# A nanobody against a bacterial thioredoxin family protein

A phenylalanine on a loop of the target, a bacterial thioredoxin family protein, nestles among the side chains of our starting nanobody. Every structure and binding effect here is computed, not measured.

Target: MKIQVLHIEDCPNWQEAGDRVRLVLDSIGRGDVPVEFVLIRTEAEAVSSGFAGSPTILLDGQDLFPSQGNTADLACRVYLTERGFAGAPTVGQLERTLQEREALSGDRS

Starting binder: QVQLVESGGGLVQAGGSLRLSCAASGSGYKVAAMGWYRQAPGKQRELVAAILTDGTTVYADSVKGRFTISRGNAKNTVYLQMNSLSVEDTAVYYCAAVMRPRGSSRSDRGPYLYWGQGTQVTVSS

Predicted structure:
């Protein structure tokens, strides 16, 4: 299990997103999973990495929020949350998504 | 430079309908998302509905099935159709727009969240 937070230099939300991912991973008993931050500098890097705006959070190379706020540009991403527009998913959104992905992975192993 | 122009608010009887509209403008920016928030007296501003450029929508639970958000043909305009209104829907409704700088890559700041001035919706019993 591998978590990557893809980001660009000028979008400040990636640290908070990473902090929230770390919090959720610890709360679901996956303190063993590291959170890797990946700086995206070029459009070529964006295409090859699956970057969809900063921050993009990948679980084993797959976007945790594939329908939300996607952009092809090297730009900040917008997430829709229960509280409105945000630069990062909420703890609750991350918890639900990670628990769902973990349950599916565990069921098939 | 960014301007949001709201319209459609007013007084309506319970059970009635209103349609709000908002047009966003700003040279050098493109709209990434639009939506509506509302604030009743003594309450925090809350999301009502929002729509992204990819068509993804979100609604507050309290308005699902009664309110519909849509975009206009120009994509810088958003509408909120409000049906089956009740006194609990009385609030100032604010258009919100998330805008990104045009044609920029690494050095730009954004996206930015902008607000309209608000339009009063009053539902009488």
């Amino acid at each position: 299990m591998k978590i990557q937070v893809l980001h660009i230099e000028d979008c400040p939300n990636w640290q908070e997103a990473g902090d929230r991912v770390r919090l959720v991973l610890d709360s679901i008993g996956r303190g063993d999973v590291p959170v890797e931050f990946v700086l995206i500098r070029t459009e070529a890097e964006a295409v090859s990495s699956g970057f969809a705006g900063s921050p993009t959070i990948l679980l084993d190379g797959q976007d945790l929020f594939p329908s939300q706020g996607n952009t092809a540009d090297l730009a900040c991403r917008v997430y829709l949350t229960e509280r409105g527009f945000a630069g990062a998913p909420t703890v609750g959104q991350l918890e639900r998504t990670l628990q769902e992905r973990e349950a599916l992975s565990g069921d098939r192993s | 430079q960014v301007q949001l122009v709201e319209s459609g608010g007013g007084l309506v009887q319970a059970g009635g309908s209103l349609r709000l509209s908002c047009a966003a403008s700003g040279s050098g920016y493109k709209v990434a998302a639009m939506g509506w928030y509302r604030q009743a007296p003594g309450k925090q501003r809350e999301l009502v509905a929002a729509i992204l450029t990819d068509g993804t929508t979100v609604y507050a639970d309290s308005v699902k099935g009664r309110f519909t958000i849509s975009r206009g043909n120009a994509k810088n305009t958003v509408y909120l159709q409000m049906n089956s209104l009740s006194v609990e829907d009385t609030a100032v409704y604010y258009c919100a727009a998330v805008m990104r700088p045009r044609g920029s890559s690494r050095s730009d700041r954004g996206p930015y969240l902008y607000w309209g001035q608000g339009t009063q919706v009053t539902v009488s019993s």

Numbering is sequential along each chain, not by an antibody scheme. That phenylalanine is target Phe85, met by binder Ala33, Tyr37, Ala50, Val98 and Leu113. Each variant makes swaps in the incumbent, the best binder so far.

## 1. Ala33 to Met, Thr56 to Tyr, Arg109 to Lys

Ala33 (CDR1) rests against target Phe85, Thr56 (CDR2) hydrogen-bonds to the target's Ser67 backbone, and Arg109 (CDR3) grazes target Asp10. The model expects binding to fall. No reliable pose emerges; methionine may crowd Phe85, but no swap is isolated.

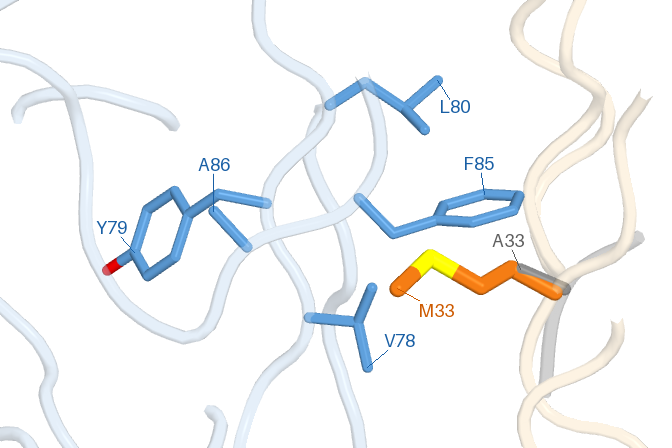
Ala33 to Met laid onto the earlier pose, with the old side chain gray, the new orange, and target residues, including Val78 and Phe85, blue. Each close-up shows one of several predicted models, with close polar atoms joined by dashes; the text counts only contacts that most of the models share.

## 2. Leu52 to His, Ser105 to Glu, Arg109 to Asn

Leu52 (CDR2) touches target Gln68 and Leu80; in CDR3, Ser105 has no steady partner and Arg109 brushes target Asp10. Predicted affinity roughly matches that of the incumbent, which stays. His52 keeps only Leu80, and the other swaps add no contacts.

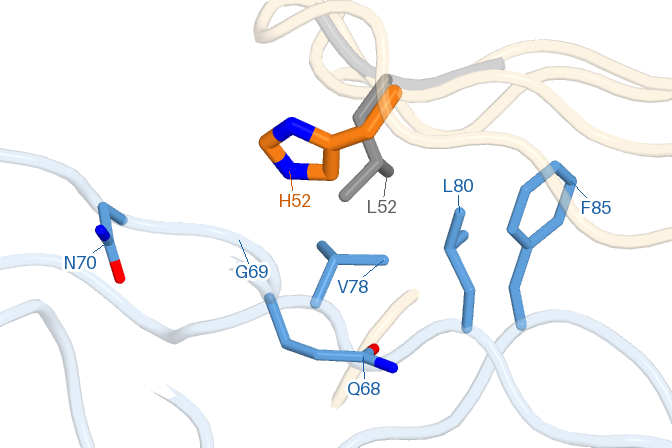
Leu52 to His near target Gln68 and Leu80.

## 3. Leu52 to Phe

The same leucine now changes alone, and the result is a looser predicted binder. It cannot be placed confidently, suggesting that the larger ring fits poorly beside target Gln68 and Leu80.

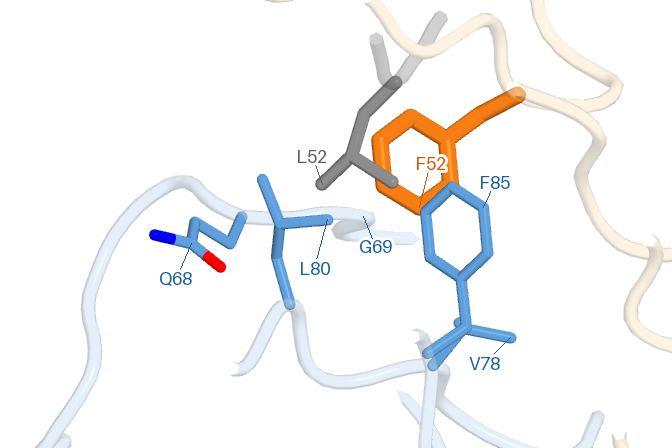
Leu52 to Phe near target Gln68, Val78 and Leu80.

## 4. Pro111 to Asn

Pro111 (CDR3) lies against target Cys76 and Val78. The swap increases predicted affinity and is kept. Asn111 retains both contacts and hydrogen-bonds to the Cys76 backbone, while binder Arg109 gains target Ile8 and Leu74. Proline cannot donate a hydrogen bond, so asparagine probably suits this backbone better.

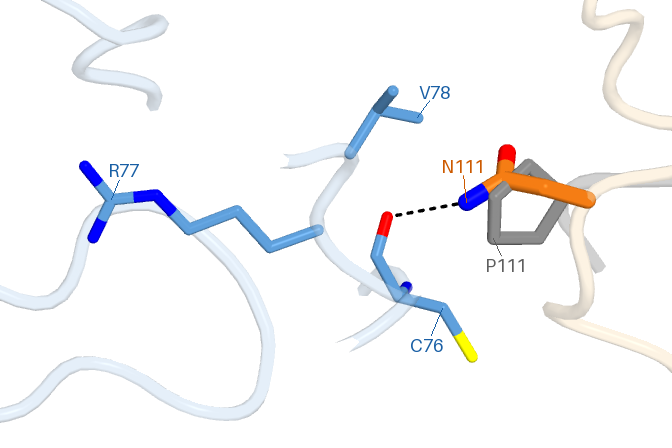
Pro111 to Asn beside target Cys76 and Val78.

## 5. Val58 to Ile

Val58 (CDR2) contacts target Leu80. Introducing isoleucine leaves modelled affinity about unchanged, and the incumbent stays. The extra carbon reaches target Thr81, apparently to little effect.

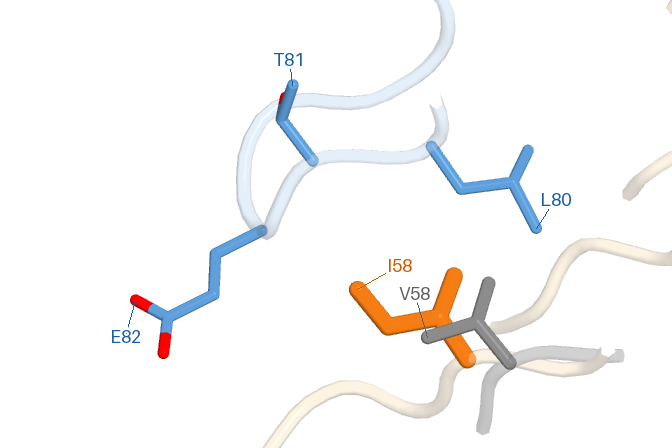
Val58 to Ile beside target Leu80 and Thr81.

## 6. Asp108 to Ser, Gly110 to Tyr

In CDR3, Asp108 has no steady partner and Gly110 skims target Cys76. The model expects binding to rise sharply, and both swaps carry forward.

Tyr110 lies against target Asp10 and Cys76 and hydrogen-bonds to Asp10. Ser108 grazes target Ala75, while binder Arg109 releases target Leu74. Filling space with a ring and removing negative charge near an acidic site could both help.

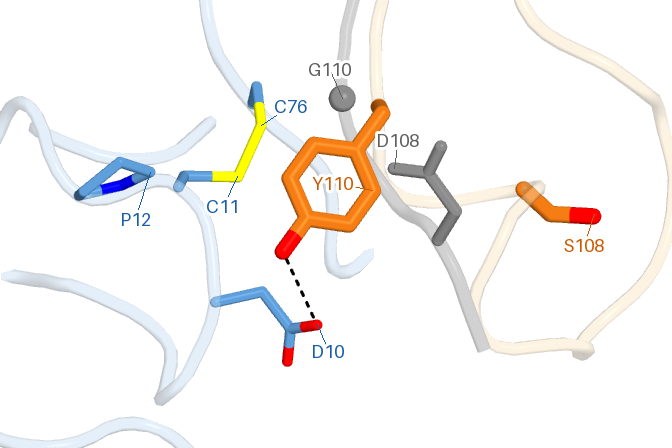
Gly110 to Tyr and Asp108 to Ser with target Asp10 and Cys76.

## 7. Val98 to Arg, Arg100 to His, Arg109 to Thr

In CDR3, Val98 touches target Phe85, and Arg100 forms a salt bridge with target Asp73. Arg109 now pairs with target Asp10 and bonds backbone to backbone with target Cys76. Predicted affinity drops far below the incumbent's. No dependable pose results, plausibly because charge enters a hydrophobic patch while salt-bridging groups disappear.

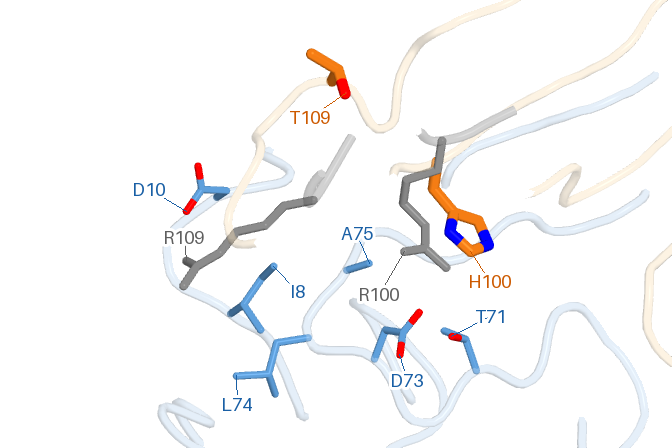
Arg109 to Thr and Arg100 to His laid onto the earlier pose, with target Asp10 and Asp73.

## 8. Ala32 to Leu, Val58 to Ile, Leu113 to Ile

Ala32 (CDR1) scarcely reaches target Val78, Val58 meets target Leu80, and Leu113 (CDR3) meets target Phe85. The result is a tighter predicted binder and the new incumbent.

Leu32 and binder Val98 now press against Val78, Ile58 adds target Thr81, and Ile113 keeps Phe85. Since Ile58 alone was neutral earlier, better burial of Val78 is a plausible, unproven explanation.

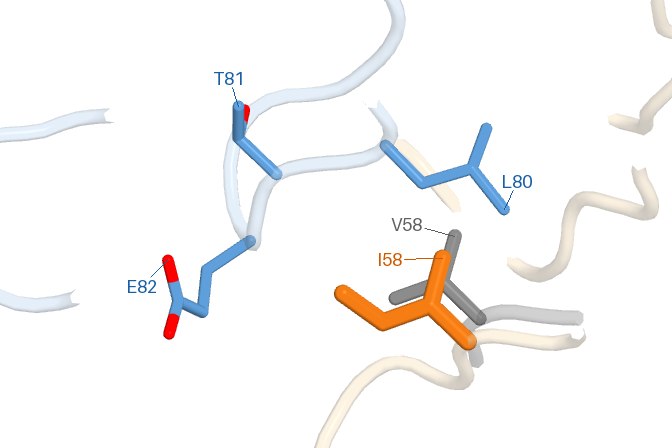
Val58 to Ile with target Leu80, Thr81 and Glu82.

## 9. Lys30 to Arg, Ile58 to Thr, Asn111 to Pro

Lys30 (CDR1) pairs with target Asp73, Ile58 touches target Leu80 and Thr81, and Asn111 bonds to the target's Cys76 backbone. Together the swaps decrease predicted affinity. Arg30 keeps the salt bridge, but Thr58 loses Thr81 and Pro111 loses the hydrogen bond. Variant 4 makes proline the likely culprit, despite contacts gained elsewhere.

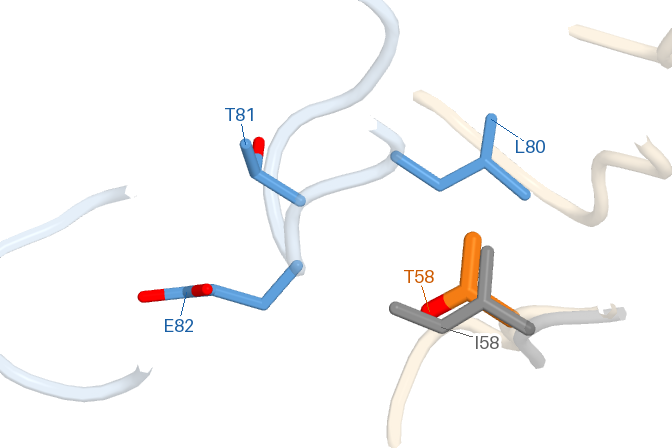
Ile58 to Thr beside target Leu80 and Thr81.

## 10. Leu52 to Phe, Thr53 to Leu

In CDR2, Leu52 rests on target Leu80 and Thr53 brushes target Gln68. Introducing these swaps lowers computed affinity. Phe52 adds target Gln68 and Val78, but Leu53 finds no steady partner and binder Ile113 loses target Phe85. As in variant 3, the ring may disturb the overall fit.

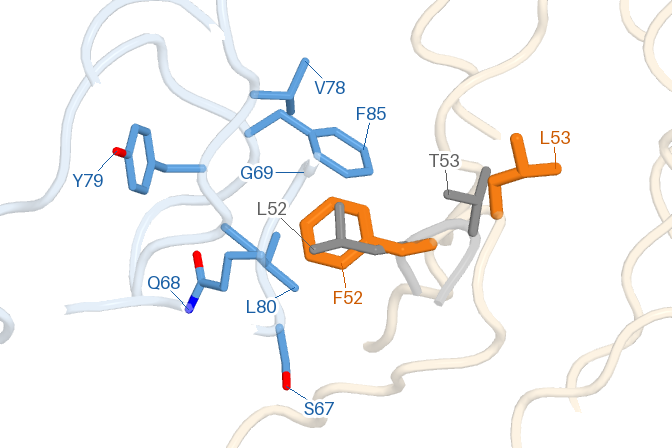
Leu52 to Phe and Thr53 to Leu with target Gln68, Val78 and Leu80.

## 11. Ile51 to Val, Arg109 to Tyr, Asn111 to Arg

Ile51 (CDR2) grazes target Leu80; Arg109 engages target Ile8, Asp10 and Cys76; Asn111 also bonds to Cys76. The model expects binding to fall steeply. Tyr109 only skims Cys76, Val51 and Arg111 lack steady contacts, and binder Arg106 loses its salt bridge to Asp10. The loosened CDR3 network probably explains the fall.

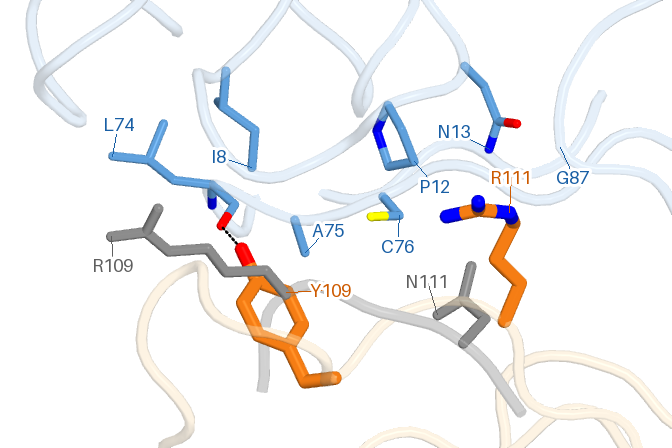
Arg109 to Tyr and Asn111 to Arg, with the old binder laid onto the new pose, near target Ile8 and Cys76.

## 12. Arg100 to Tyr

Arg100 pairs with target Asp73 and touches target Ala75. Predicted affinity decreases greatly. Tyrosine touches both but cannot form a salt bridge, and binder Arg109 loses its backbone bond to target Cys76. Charge seems to matter more than contact here.

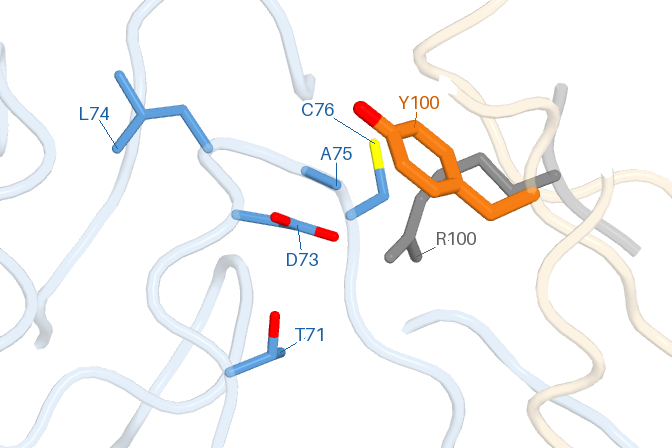
Arg100 to Tyr near target Asp73 and Ala75.

## 13. Asp54 to Gly, Arg106 to Lys

Asp54 (CDR2) touches target Ser67 and Gln68, hydrogen-bonding to the latter's backbone; Arg106 (CDR3) pairs with target Asp10. The resulting binder is predicted to be tighter, and both swaps are kept. Lys106 preserves the salt bridge, while Gly54 has no steady partner. The contacts do not explain the gain.

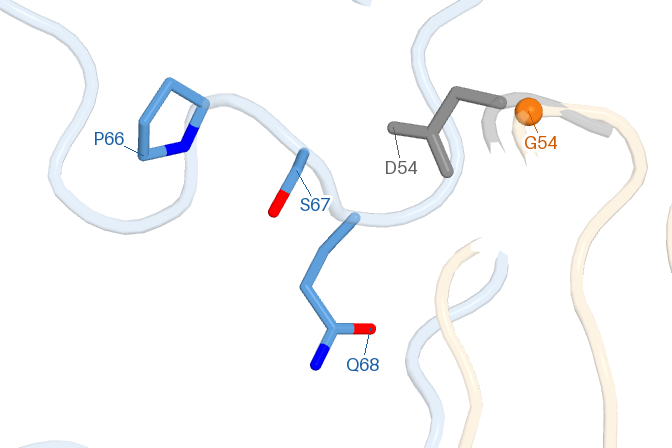
Asp54 to Gly near target Ser67 and Gln68.

## 14. Ala33 to Val, Ile51 to Val, Thr56 to Tyr

Ala33 meets target Phe85, Ile51 brushes target Leu80, and Thr56 bonds to the target's Ser67 backbone. The swaps decrease modelled affinity. Yet Val33 adds target Val78 and Leu80, and Tyr56 spreads over target Ser67, Gln68 and Leu80, bonding to Gln68. Val51 changes little. Crowding at position 33 is possible, but unproven.

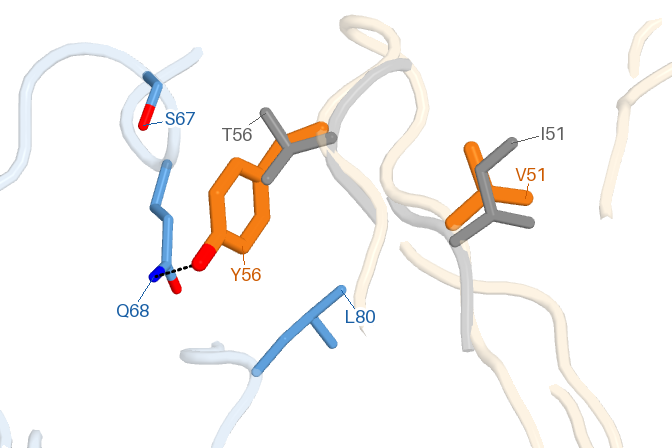
Thr56 to Tyr and Ile51 to Val with target Ser67, Gln68 and Leu80.

## 15. Arg100 to Ile

Arg100 hydrogen-bonds to target Thr71 besides engaging Asp73 and Ala75. Introducing isoleucine greatly reduces predicted affinity. It touches Asp73 and Ala75 but makes neither polar interaction, again suggesting that the charged group is what counts.

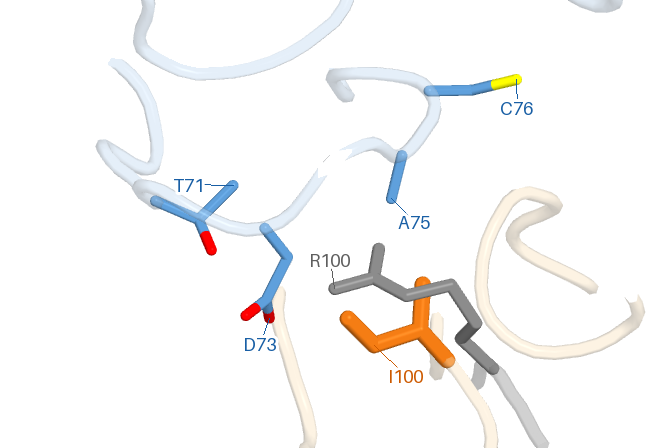
Arg100 to Ile near target Thr71, Asp73 and Ala75.

## 16. Lys30 to His, Thr56 to Tyr

Lys30 pairs with target Asp73, and Thr56 bonds to target Ser67. The model expects binding roughly to hold, and the incumbent stays. His30 loses the salt bridge, while Tyr56 repeats its contacts from variant 14. The swaps may each be neutral, or may cancel.

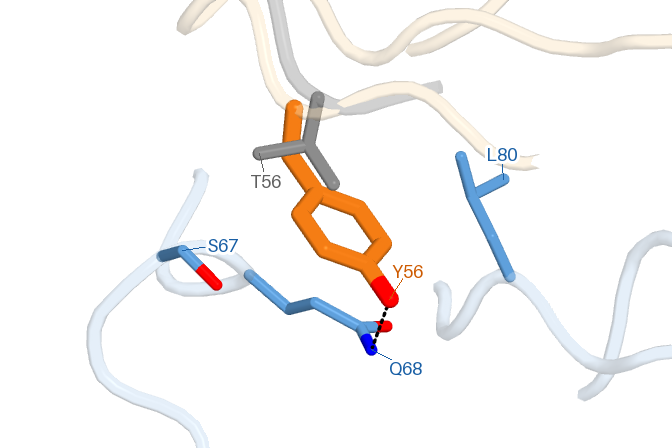
Thr56 to Tyr beside target Ser67, Gln68 and Leu80.

## What this target wants

The best design is variant 13, predicted to bind far more tightly than the start. It carries Leu32, Gly54, Ile58, Lys106, Ser108, Tyr110, Asn111 and Ile113.

Final binder: QVQLVESGGGLVQAGGSLRLSCAASGSGYKVLAMGWYRQAPGKQRELVAAILTGGTTIYADSVKGRFTISRGNAKNTVYLQMNSLSVEDTAVYYCAAVMRPRGSSKSSRYNYIYWGQGTQVTVSS

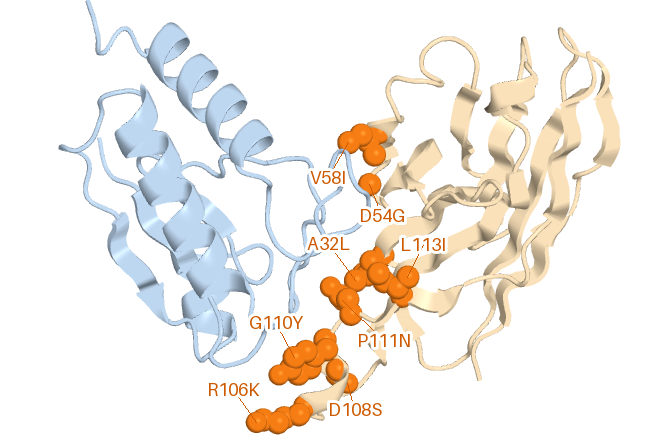
The final complex, with the target pale blue, the binder pale orange, and side chains that differ from the start as orange spheres.

The predictions favor positive charge facing the target's aspartates: most clearly binder Arg100 at Asp73, with Lys106 and Arg109 at Asp10. Beside target Cys76, they favor a small hydrogen-bonding residue, Asn111, and an aromatic Tyr110, tested only together with Ser108.

Over target Val78, Leu80 and Phe85, they favor a snug, largely hydrophobic surface from binder Leu32, Ala33, Tyr37, Ala50, Leu52, Ile58, Val98 and Ile113.

They argue against uncharged replacements for binder Arg100, proline at 111 and phenylalanine at 52. Less certainly, since those swaps came in groups, they disfavor enlarging Ala33, putting charge at 98, or replacing Arg109 once it engages Asp10. More contacts alone do not ensure tighter predicted binding.